The target, an ArsR family transcriptional regulator from Flavobacterium, has the sequence: MGITKTFGFSFKINEMSDILKALGNPARLKIIQFLMDSPSSACGDIIEVLPLAQSTVSKHLSELKRVKLIKGKNKGNNIYYSLNIKTWEKVKDFVLSEINLPKED

The starting design, an 81-residue minibinder, has the sequence: SGMFALFWAMAYLYVIRDMIGAETPQAKEISRLVTEIARQEYESGRVDARRLENIMTEAERLVREGRADEAIRYLREVLAQ

Here is the predicted structure of the unmutated complex.
Amino acid sequence: MGITKTFGFSFKINEMSDILKALGNPARLKIIQFLMDSPSSACGDIIEVLPLAQSTVSKHLSELKRVKLIKGKNKGNNIYYSLNIKTWEKVKDFVLSEINLPKED
Amino acid sequence: SGMFALFWAMAYLYVIRDMIGAETPQAKEISRLVTEIARQEYESGRVDARRLENIMTEAERLVREGRADEAIRYLREVLAQ
Repeated sequence: MGITKTFGFSFKINEMSDILKALGNPARLKIIQFLMDSPSSACGDIIEVLPLAQSTVSKHLSELKRVKLIKGKNKGNNIYYSLNIKTWEKVKDFVLSEINLPKED
Repeated sequence: SGMFALFWAMAYLYVIRDMIGAETPQAKEISRLVTEIARQEYESGRVDARRLENIMTEAERLVREGRADEAIRYLREVLAQ
């Protein structure tokens, strides 16, 4: 029973590792790059810029959503995806700490 | 712009660490090399996102194929430039 006190650190580190591993994939990186330039995009728009089958793009979007790197919002008959800014702020803070770089304004 | 390249380098590093175990000598050396490459890119003022992505994609590929020692040699060559 005296070990339960450490769960908070384990959850934080496991969460960030999960996020970073999901981001470490070329197709998912390209999806993120596209959403940085096009902040609310349907799956069809994303498929047009990737040389991948629709089912593969859908699996990548599901994985990015699972770790909260992106959000989906229903608009009519489509789901529109955008970056989850709060998650990206966590990633930024972690990376700066891990590589010990000066913060930029 | 340059900041996202650093995010991607760290993302690939964590994939590599998960594949071979963060405590292994290979993972420790890869971590040291990637961190130094990222620092040099940042301090040079010329962070090239495509270059960093290509470097980390190649390192990840080699590790996924069971060739971690080759990934280390590749990263050492990159750092030596």

The site is largely helical and hydrophobic. One stretch of the target contributes Leu20, Lys21, Leu23, Gly24, Leu29 and Met36, and another contributes Trp88, Val91, Lys92, Phe94, Val95, Leu96 and Ile99. The binder lays its first helix across both. All structures and binding effects described here are computed rather than measured, and may be mistaken. Each candidate is made from and compared with the reference, the best design so far, which is initially the starting design.

The first candidate combines Leu6 to Ile, Arg39 to Tyr and Thr57 to Val. Leu6 in the first helix rests on target Ile99, Arg39 in the second hydrogen-bonds to that residue's backbone, and Thr57 in the third has no stable contact. Judged against the reference, the set confers diminished predicted binding and is dropped. No reliable bound arrangement emerges, so disruption around target Ile99 is only a possible cause.

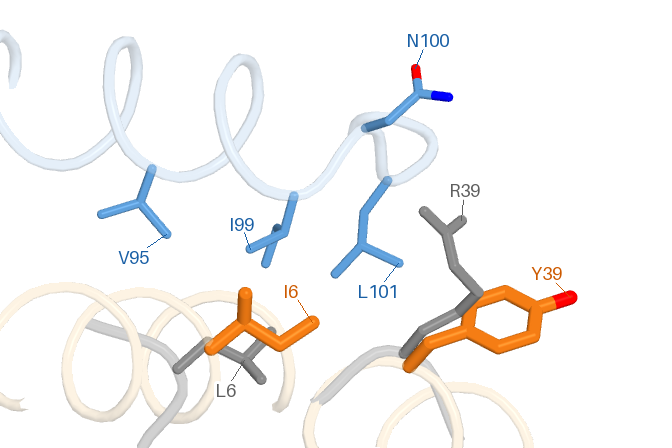
Arg39 to Tyr and Leu6 to Ile are laid onto the earlier design's pose, with old side chains gray, new ones orange, and target Val95, Ile99, Asn100 and Leu101 blue. These views use one predicted model apiece and draw its polar contacts as dashes; the description keeps to bonds found in a majority of the models.

Phe7 to Val alters a first-helix residue lying against target Trp88, Val91, Lys92 and Val95. Modelled binding by this variant far surpasses that of the reference, which it replaces. Valine keeps all of these contacts except Lys92. A compact hydrophobic group probably fills this patch with less crowding than a phenyl ring.

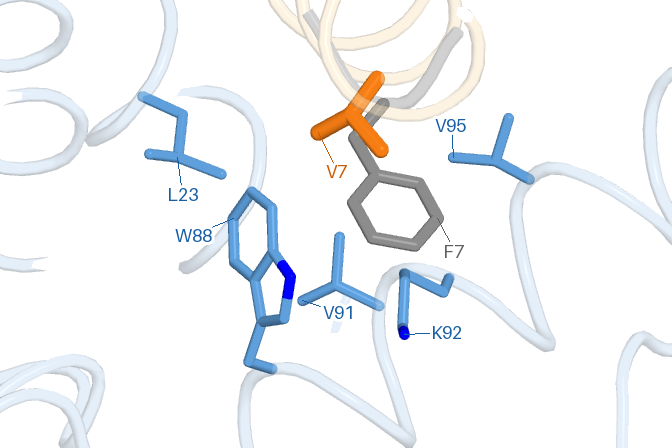
Phe7 to Val is shown among target Leu23, Trp88, Val91, Lys92 and Val95.

Gln40 to Arg changes a second-helix residue with no lasting target contact. With this substitution, affinity is expected to stay about where it is, and the reference stands. The arginine also finds no partner, which may explain why the added charge matters little.

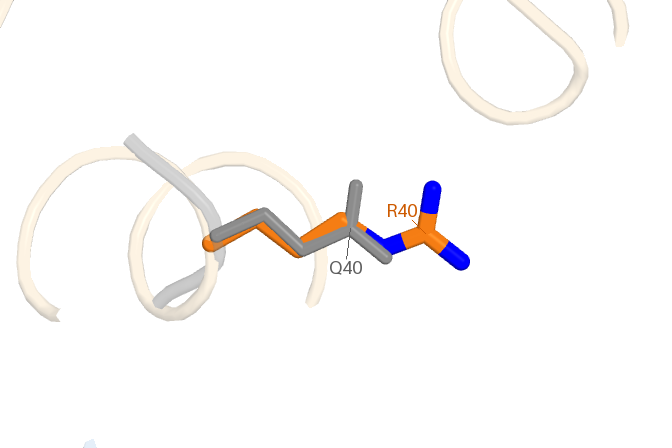
Gln40 to Arg is shown with no target residue near enough to draw.

The next candidate joins Ala11 to Glu, Tyr12 to Arg and Glu43 to Phe. Ala11 sits against target Leu20 and Leu23, Tyr12 meets target Gly24, and Glu43 in the second helix has no regular partner. Predicted binding under these substitutions is severely impaired, and they are set aside. Glu11 contacts target Leu20 and Gly24, while Arg12 and Phe43 only graze target Gly24 and Asn100, respectively. Binder Met3, Val7 and Tyr14 each lose a contact. A larger, charged group beside the leucines could displace the helix, though its effect is not isolated.

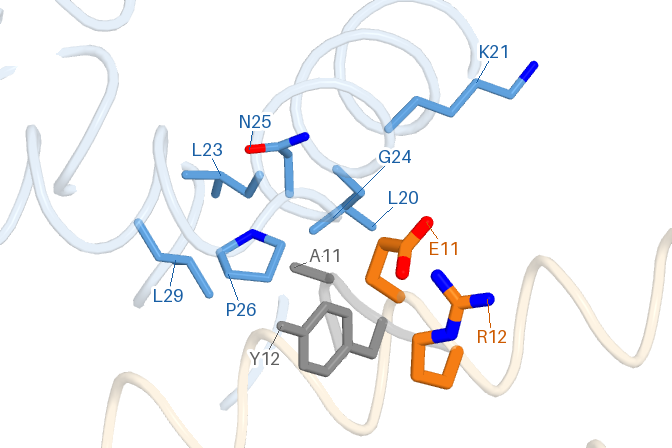
Ala11 to Glu and Tyr12 to Arg appear near target Leu20, Leu23, Gly24 and Leu29.

Asp18 to Tyr replaces a residue late in the first helix that forms a salt bridge with target Lys21. Relative to the reference, it confers greatly diminished binding in the prediction, so aspartate stays. The variant cannot be placed on the target with confidence. The bulky ring may be hard to accommodate, but there are no contacts to confirm this.

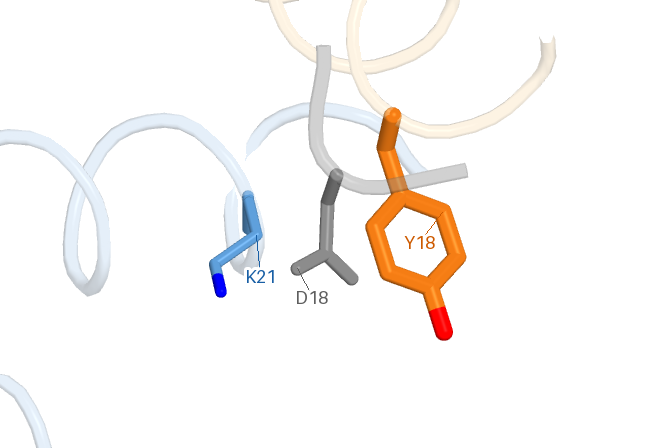
Asp18 to Tyr is shown beside target Lys21.

Trp8 to Ile changes a first-helix residue that leans on target Leu29. Computed binding by the variant surpasses that of the reference, and Ile8 is carried forward. Isoleucine still meets Leu29, which binder Tyr12 and Glu53 now also reach, although Met3 and Val7 lose target Val95 and Met10 loses target Glu98. Removing the large indole plausibly lets this part of the binder settle closer.

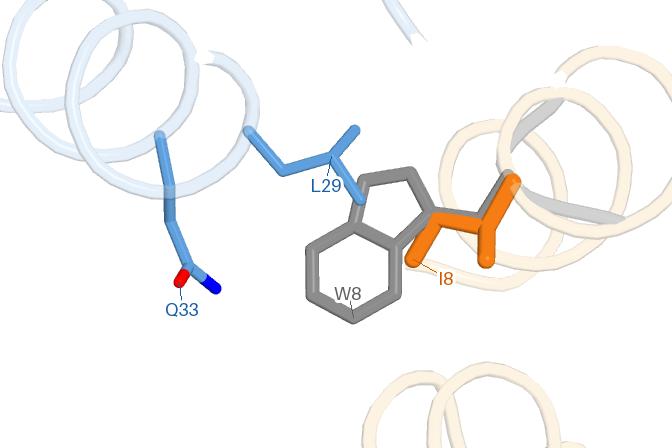
Trp8 to Ile is shown with target Leu29 and Gln33.

Tyr14 to Arg, Tyr42 to Gln and Glu53 to Gln are tried together. Tyr14 lies against target Ser17, Leu20 and Phe94, Tyr42 against target Leu101, and Glu53 against target Leu29. Affinity is expected to decrease sharply, and the reference is retained. The bound position is uncertain. Exchanging aromatic rings for polar or charged groups may cost hydrophobic packing, but no single substitution can be blamed.

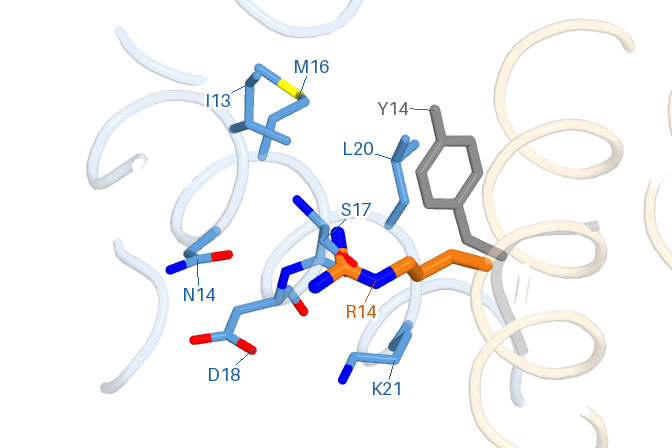
Tyr14 to Arg is laid onto the earlier design's pose near target Ser17, Leu20 and Lys21.

Gln40 to Arg returns, now in the Ile8 background, where the glutamine again lacks a steady partner. Predicted binding is roughly preserved, and the reference is unchanged. Arg40 stays off the target. Binder Phe4 loses target Ile32 and binder Glu53 loses target Leu29, which suggests that neither contact is decisive.

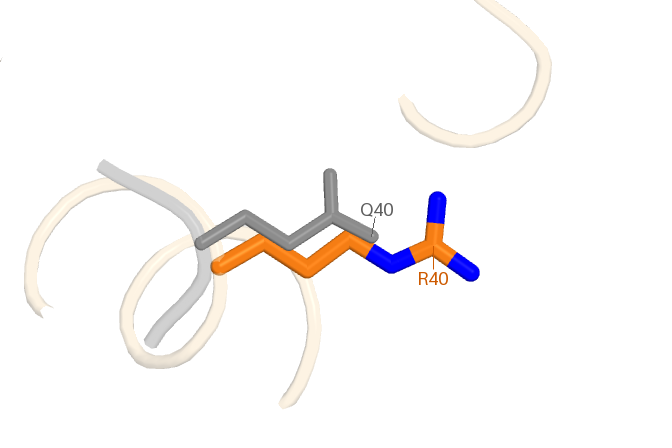
Gln40 to Arg appears without target residues, none being close enough to draw.

Another candidate carries Ile8 to Ala, Tyr12 to Arg and Glu70 to Asp. Ile8 touches target Leu29, Tyr12 touches target Gly24 and Leu29, and Glu70 in the fourth helix makes no stable contact. Judged against the reference, the combination confers improved predicted binding, and all three are carried forward. Ala8 and Arg12 keep their predecessors' partners, and Asp70 has none. Binder Val7 regains target Lys92 and Val95, and Met10 regains target Glu98, while Glu53 leaves target Leu29. Less bulk at position 8 may seat the helix better, although the contributions cannot be separated.

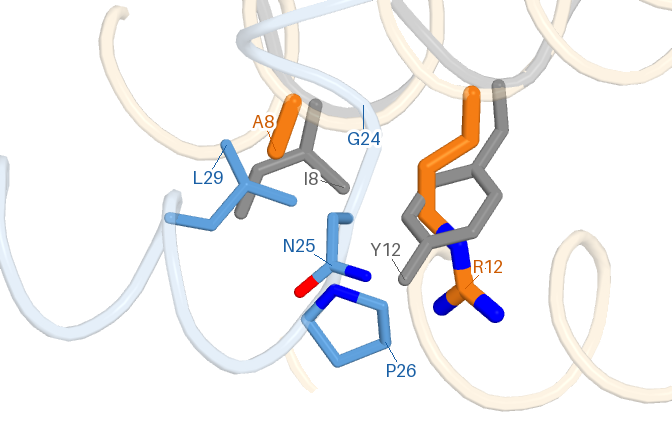
Tyr12 to Arg and Ile8 to Ala are shown with target Gly24, Asn25, Pro26 and Leu29.

Ala38 to Ile enlarges a second-helix residue that just brushes target Ile99. Modelled binding by the variant resembles that of the reference, so alanine remains. Isoleucine makes fuller contact with Ile99, but extra hydrophobic surface here apparently adds little.

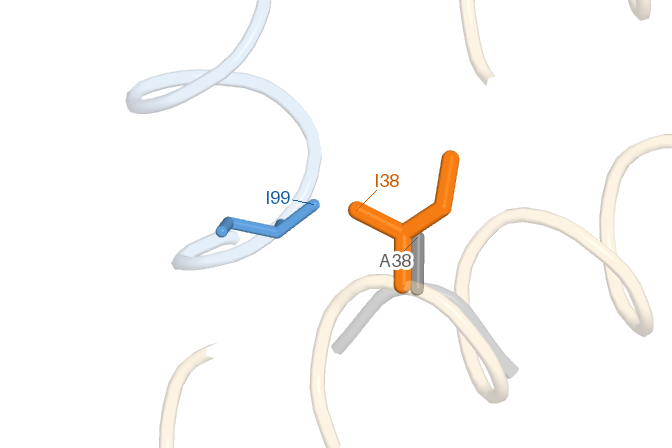
Ala38 to Ile is shown next to target Ile99.

Ala11 to Met lengthens the side chain facing target Leu20 and Leu23. With this substitution, predicted affinity falls steeply, and the candidate is dropped. Methionine still meets both leucines, but binder Arg12 loses target Gly24 and Leu29, and Tyr14 loses target Ser17. Since methionine is hydrophobic, the likely difficulty is size, with the longer chain propping its neighbours away from the target.

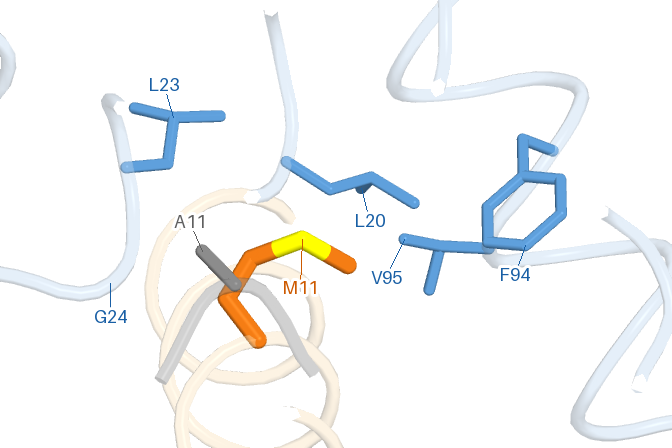
Ala11 to Met is shown among target Leu20, Leu23, Gly24, Phe94 and Val95.

Asp18 to Glu adds one methylene to the residue paired with target Lys21. Computed binding under this substitution is essentially preserved, and the reference keeps aspartate. Glutamate maintains both the packing and the salt bridge, presumably because the flexible lysine adjusts to the longer acid.

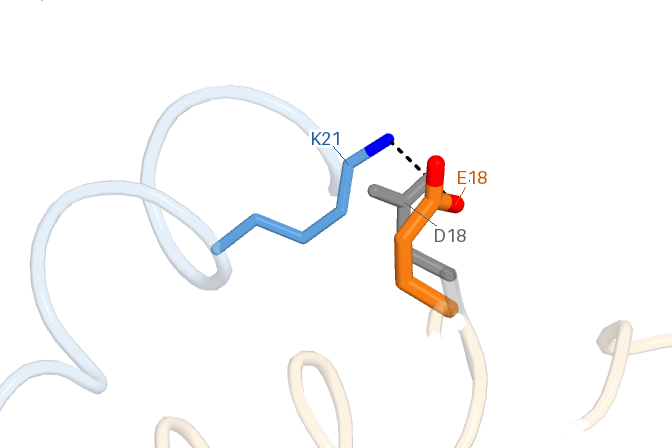
Asp18 to Glu is shown with target Lys21.

Val7 to Ile comes with Ala38 to Leu and Thr57 to Asn. Val7 contacts target Trp88, Lys92 and Val95, Ala38 skims target Ile99, and Thr57 has no consistent partner. Compared with the reference, the set confers no appreciable change in predicted binding and is not adopted. Ile7 keeps the same partners, Leu38 rests on Ile99, and Asn57 remains uninvolved. Position 7 seems to accept either β-branched hydrophobic residue.

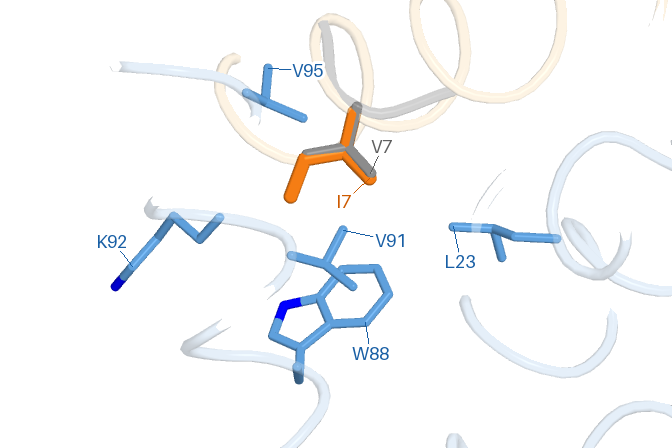
Val7 to Ile appears among target Leu23, Trp88, Val91, Lys92 and Val95.

Tyr14 to Phe removes the hydroxyl from the ring that meets target Ser17, Leu20 and Phe94. Predicted binding by the variant resembles that of the reference, which is retained. Phenylalanine keeps these contacts, implying that the ring supplies the useful interaction and the hydroxyl is dispensable.

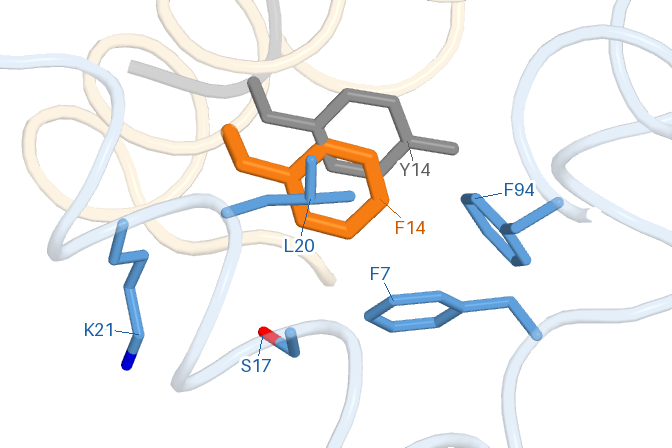
Tyr14 to Phe is shown with the target's Phe7, Ser17, Leu20, Lys21 and Phe94.

Phe4 to Leu, Ala8 to Met and Met10 to Lys all fall in the first helix. Phe4 spans target Leu29, Ile32, Gln33, Met36 and Trp88, Ala8 meets target Leu29, and Met10 meets target Val95 and Glu98. Affinity is expected to decrease greatly, so none is kept. Leu4 no longer reaches Leu29 or Ile32, while Met8 retains Leu29. Lys10 contacts target Leu20 and Val95 and forms a salt bridge with Glu98, and binder Thr35 loses target Ile99. Reduced coverage at position 4, bulk at 8 or charge beside hydrophobic residues at 10 could each outweigh the new ion pair.

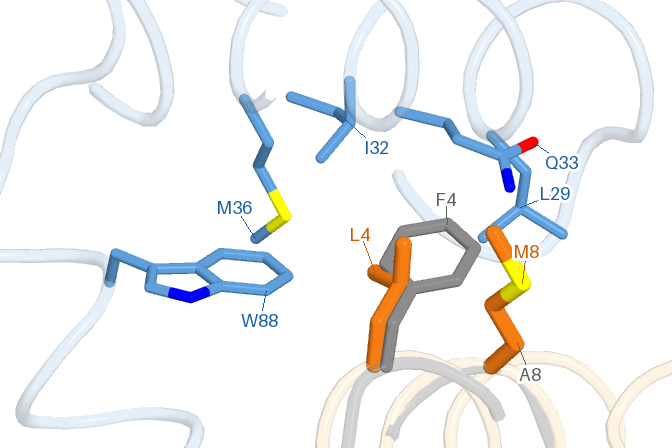
Phe4 to Leu and Ala8 to Met are shown with target Leu29, Ile32, Gln33, Met36 and Trp88.

Ala11 to His puts an imidazole where a methyl group meets target Leu20 and Leu23. Modelled binding under this substitution is strongly impaired, and alanine stays. Histidine touches target Leu20, Lys21 and Gly24. Binder Val7 trades target Trp88 and Lys92 for Leu23, and Ala8 loses target Leu29. In the second helix, Tyr42 gains a hydrogen bond to target Glu104 and Glu43 reaches target Leu101. The pattern suggests that the binder shifts to make room for the ring.

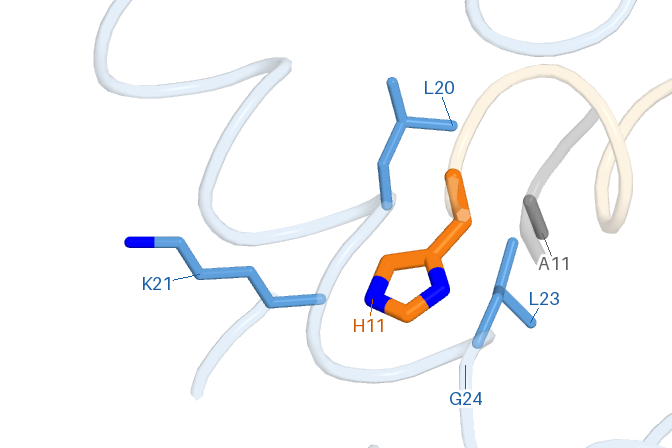
Ala11 to His is shown beside target Leu20, Lys21, Leu23 and Gly24.

Asp18 to Gly removes the side chain that pairs with target Lys21. Judged against the reference, it confers little change in computed binding and is not taken up. Glycine makes only glancing contact with the lysine and cannot form the salt bridge, so that ion pair appears to contribute little, perhaps because water competes for both charges.

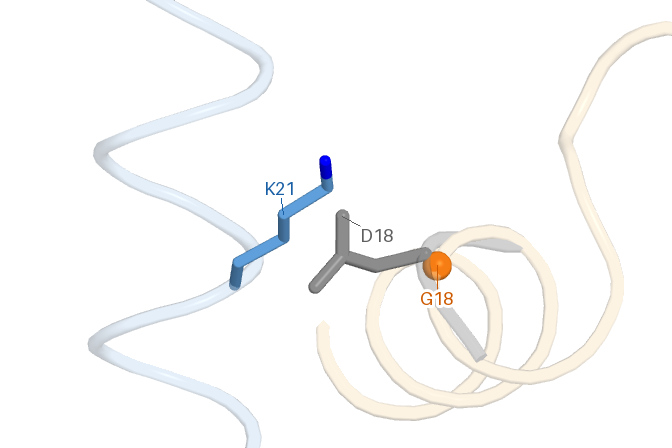
Asp18 to Gly appears next to target Lys21.

Val15 to Thr exchanges a methyl for a hydroxyl where the first helix lies against target Lys21 and Gly24. Predicted binding by the variant is close to that of the reference, which stands. Threonine hydrogen-bonds to the backbone of both residues, while binder Tyr14 gains target Lys21 and Met10 loses target Glu98. The new bonds may merely repay the cost of removing water from the hydroxyl.

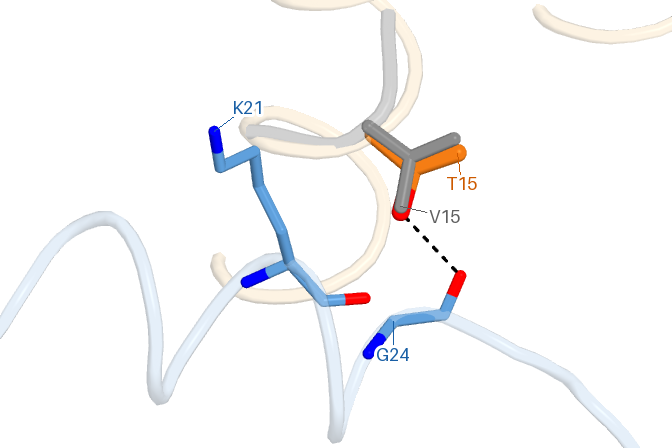
Val15 to Thr is shown with target Lys21 and Gly24.

The best design overall is the ninth candidate, which differs from the start by Phe7 to Val, Trp8 to Ala, Tyr12 to Arg and Glu70 to Asp, and is predicted to bind far better. Its sequence is: SGMFALVAAMARLYVIRDMIGAETPQAKEISRLVTEIARQEYESGRVDARRLENIMTEAERLVREGRADDAIRYLREVLAQ

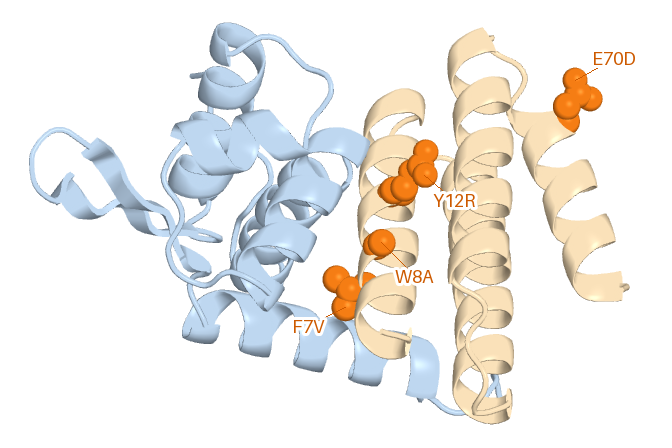
The final complex is shown with the target pale blue, the binder pale orange, and side chains that differ from the start as orange spheres.

Against this target, the predictions favor a closely fitting first helix, with compact side chains at the middle of its binding face and larger ones on either side. Binder position 7 suits valine, or apparently isoleucine, against target Trp88 and Val95. Position 11 is best left as alanine against target Leu20 and Leu23. Position 8, facing target Leu29, prefers isoleucine to tryptophan, while alanine there and arginine at 12 are supported only in combination. Position 14 accepts tyrosine or phenylalanine against target Leu20 and Phe94. Binder Phe4 and Met10 seem worth keeping, as do Arg39 and Tyr42 near target Ile99, although none is varied alone.

The predictions offer no clear reward for the salt bridge at binder position 18, hydrogen bonds at 15, more hydrophobic bulk at 38 or a positive charge at 40. They argue most directly against large aromatic rings at 7 and 8, tyrosine at 18, and enlarging the alanine at 11.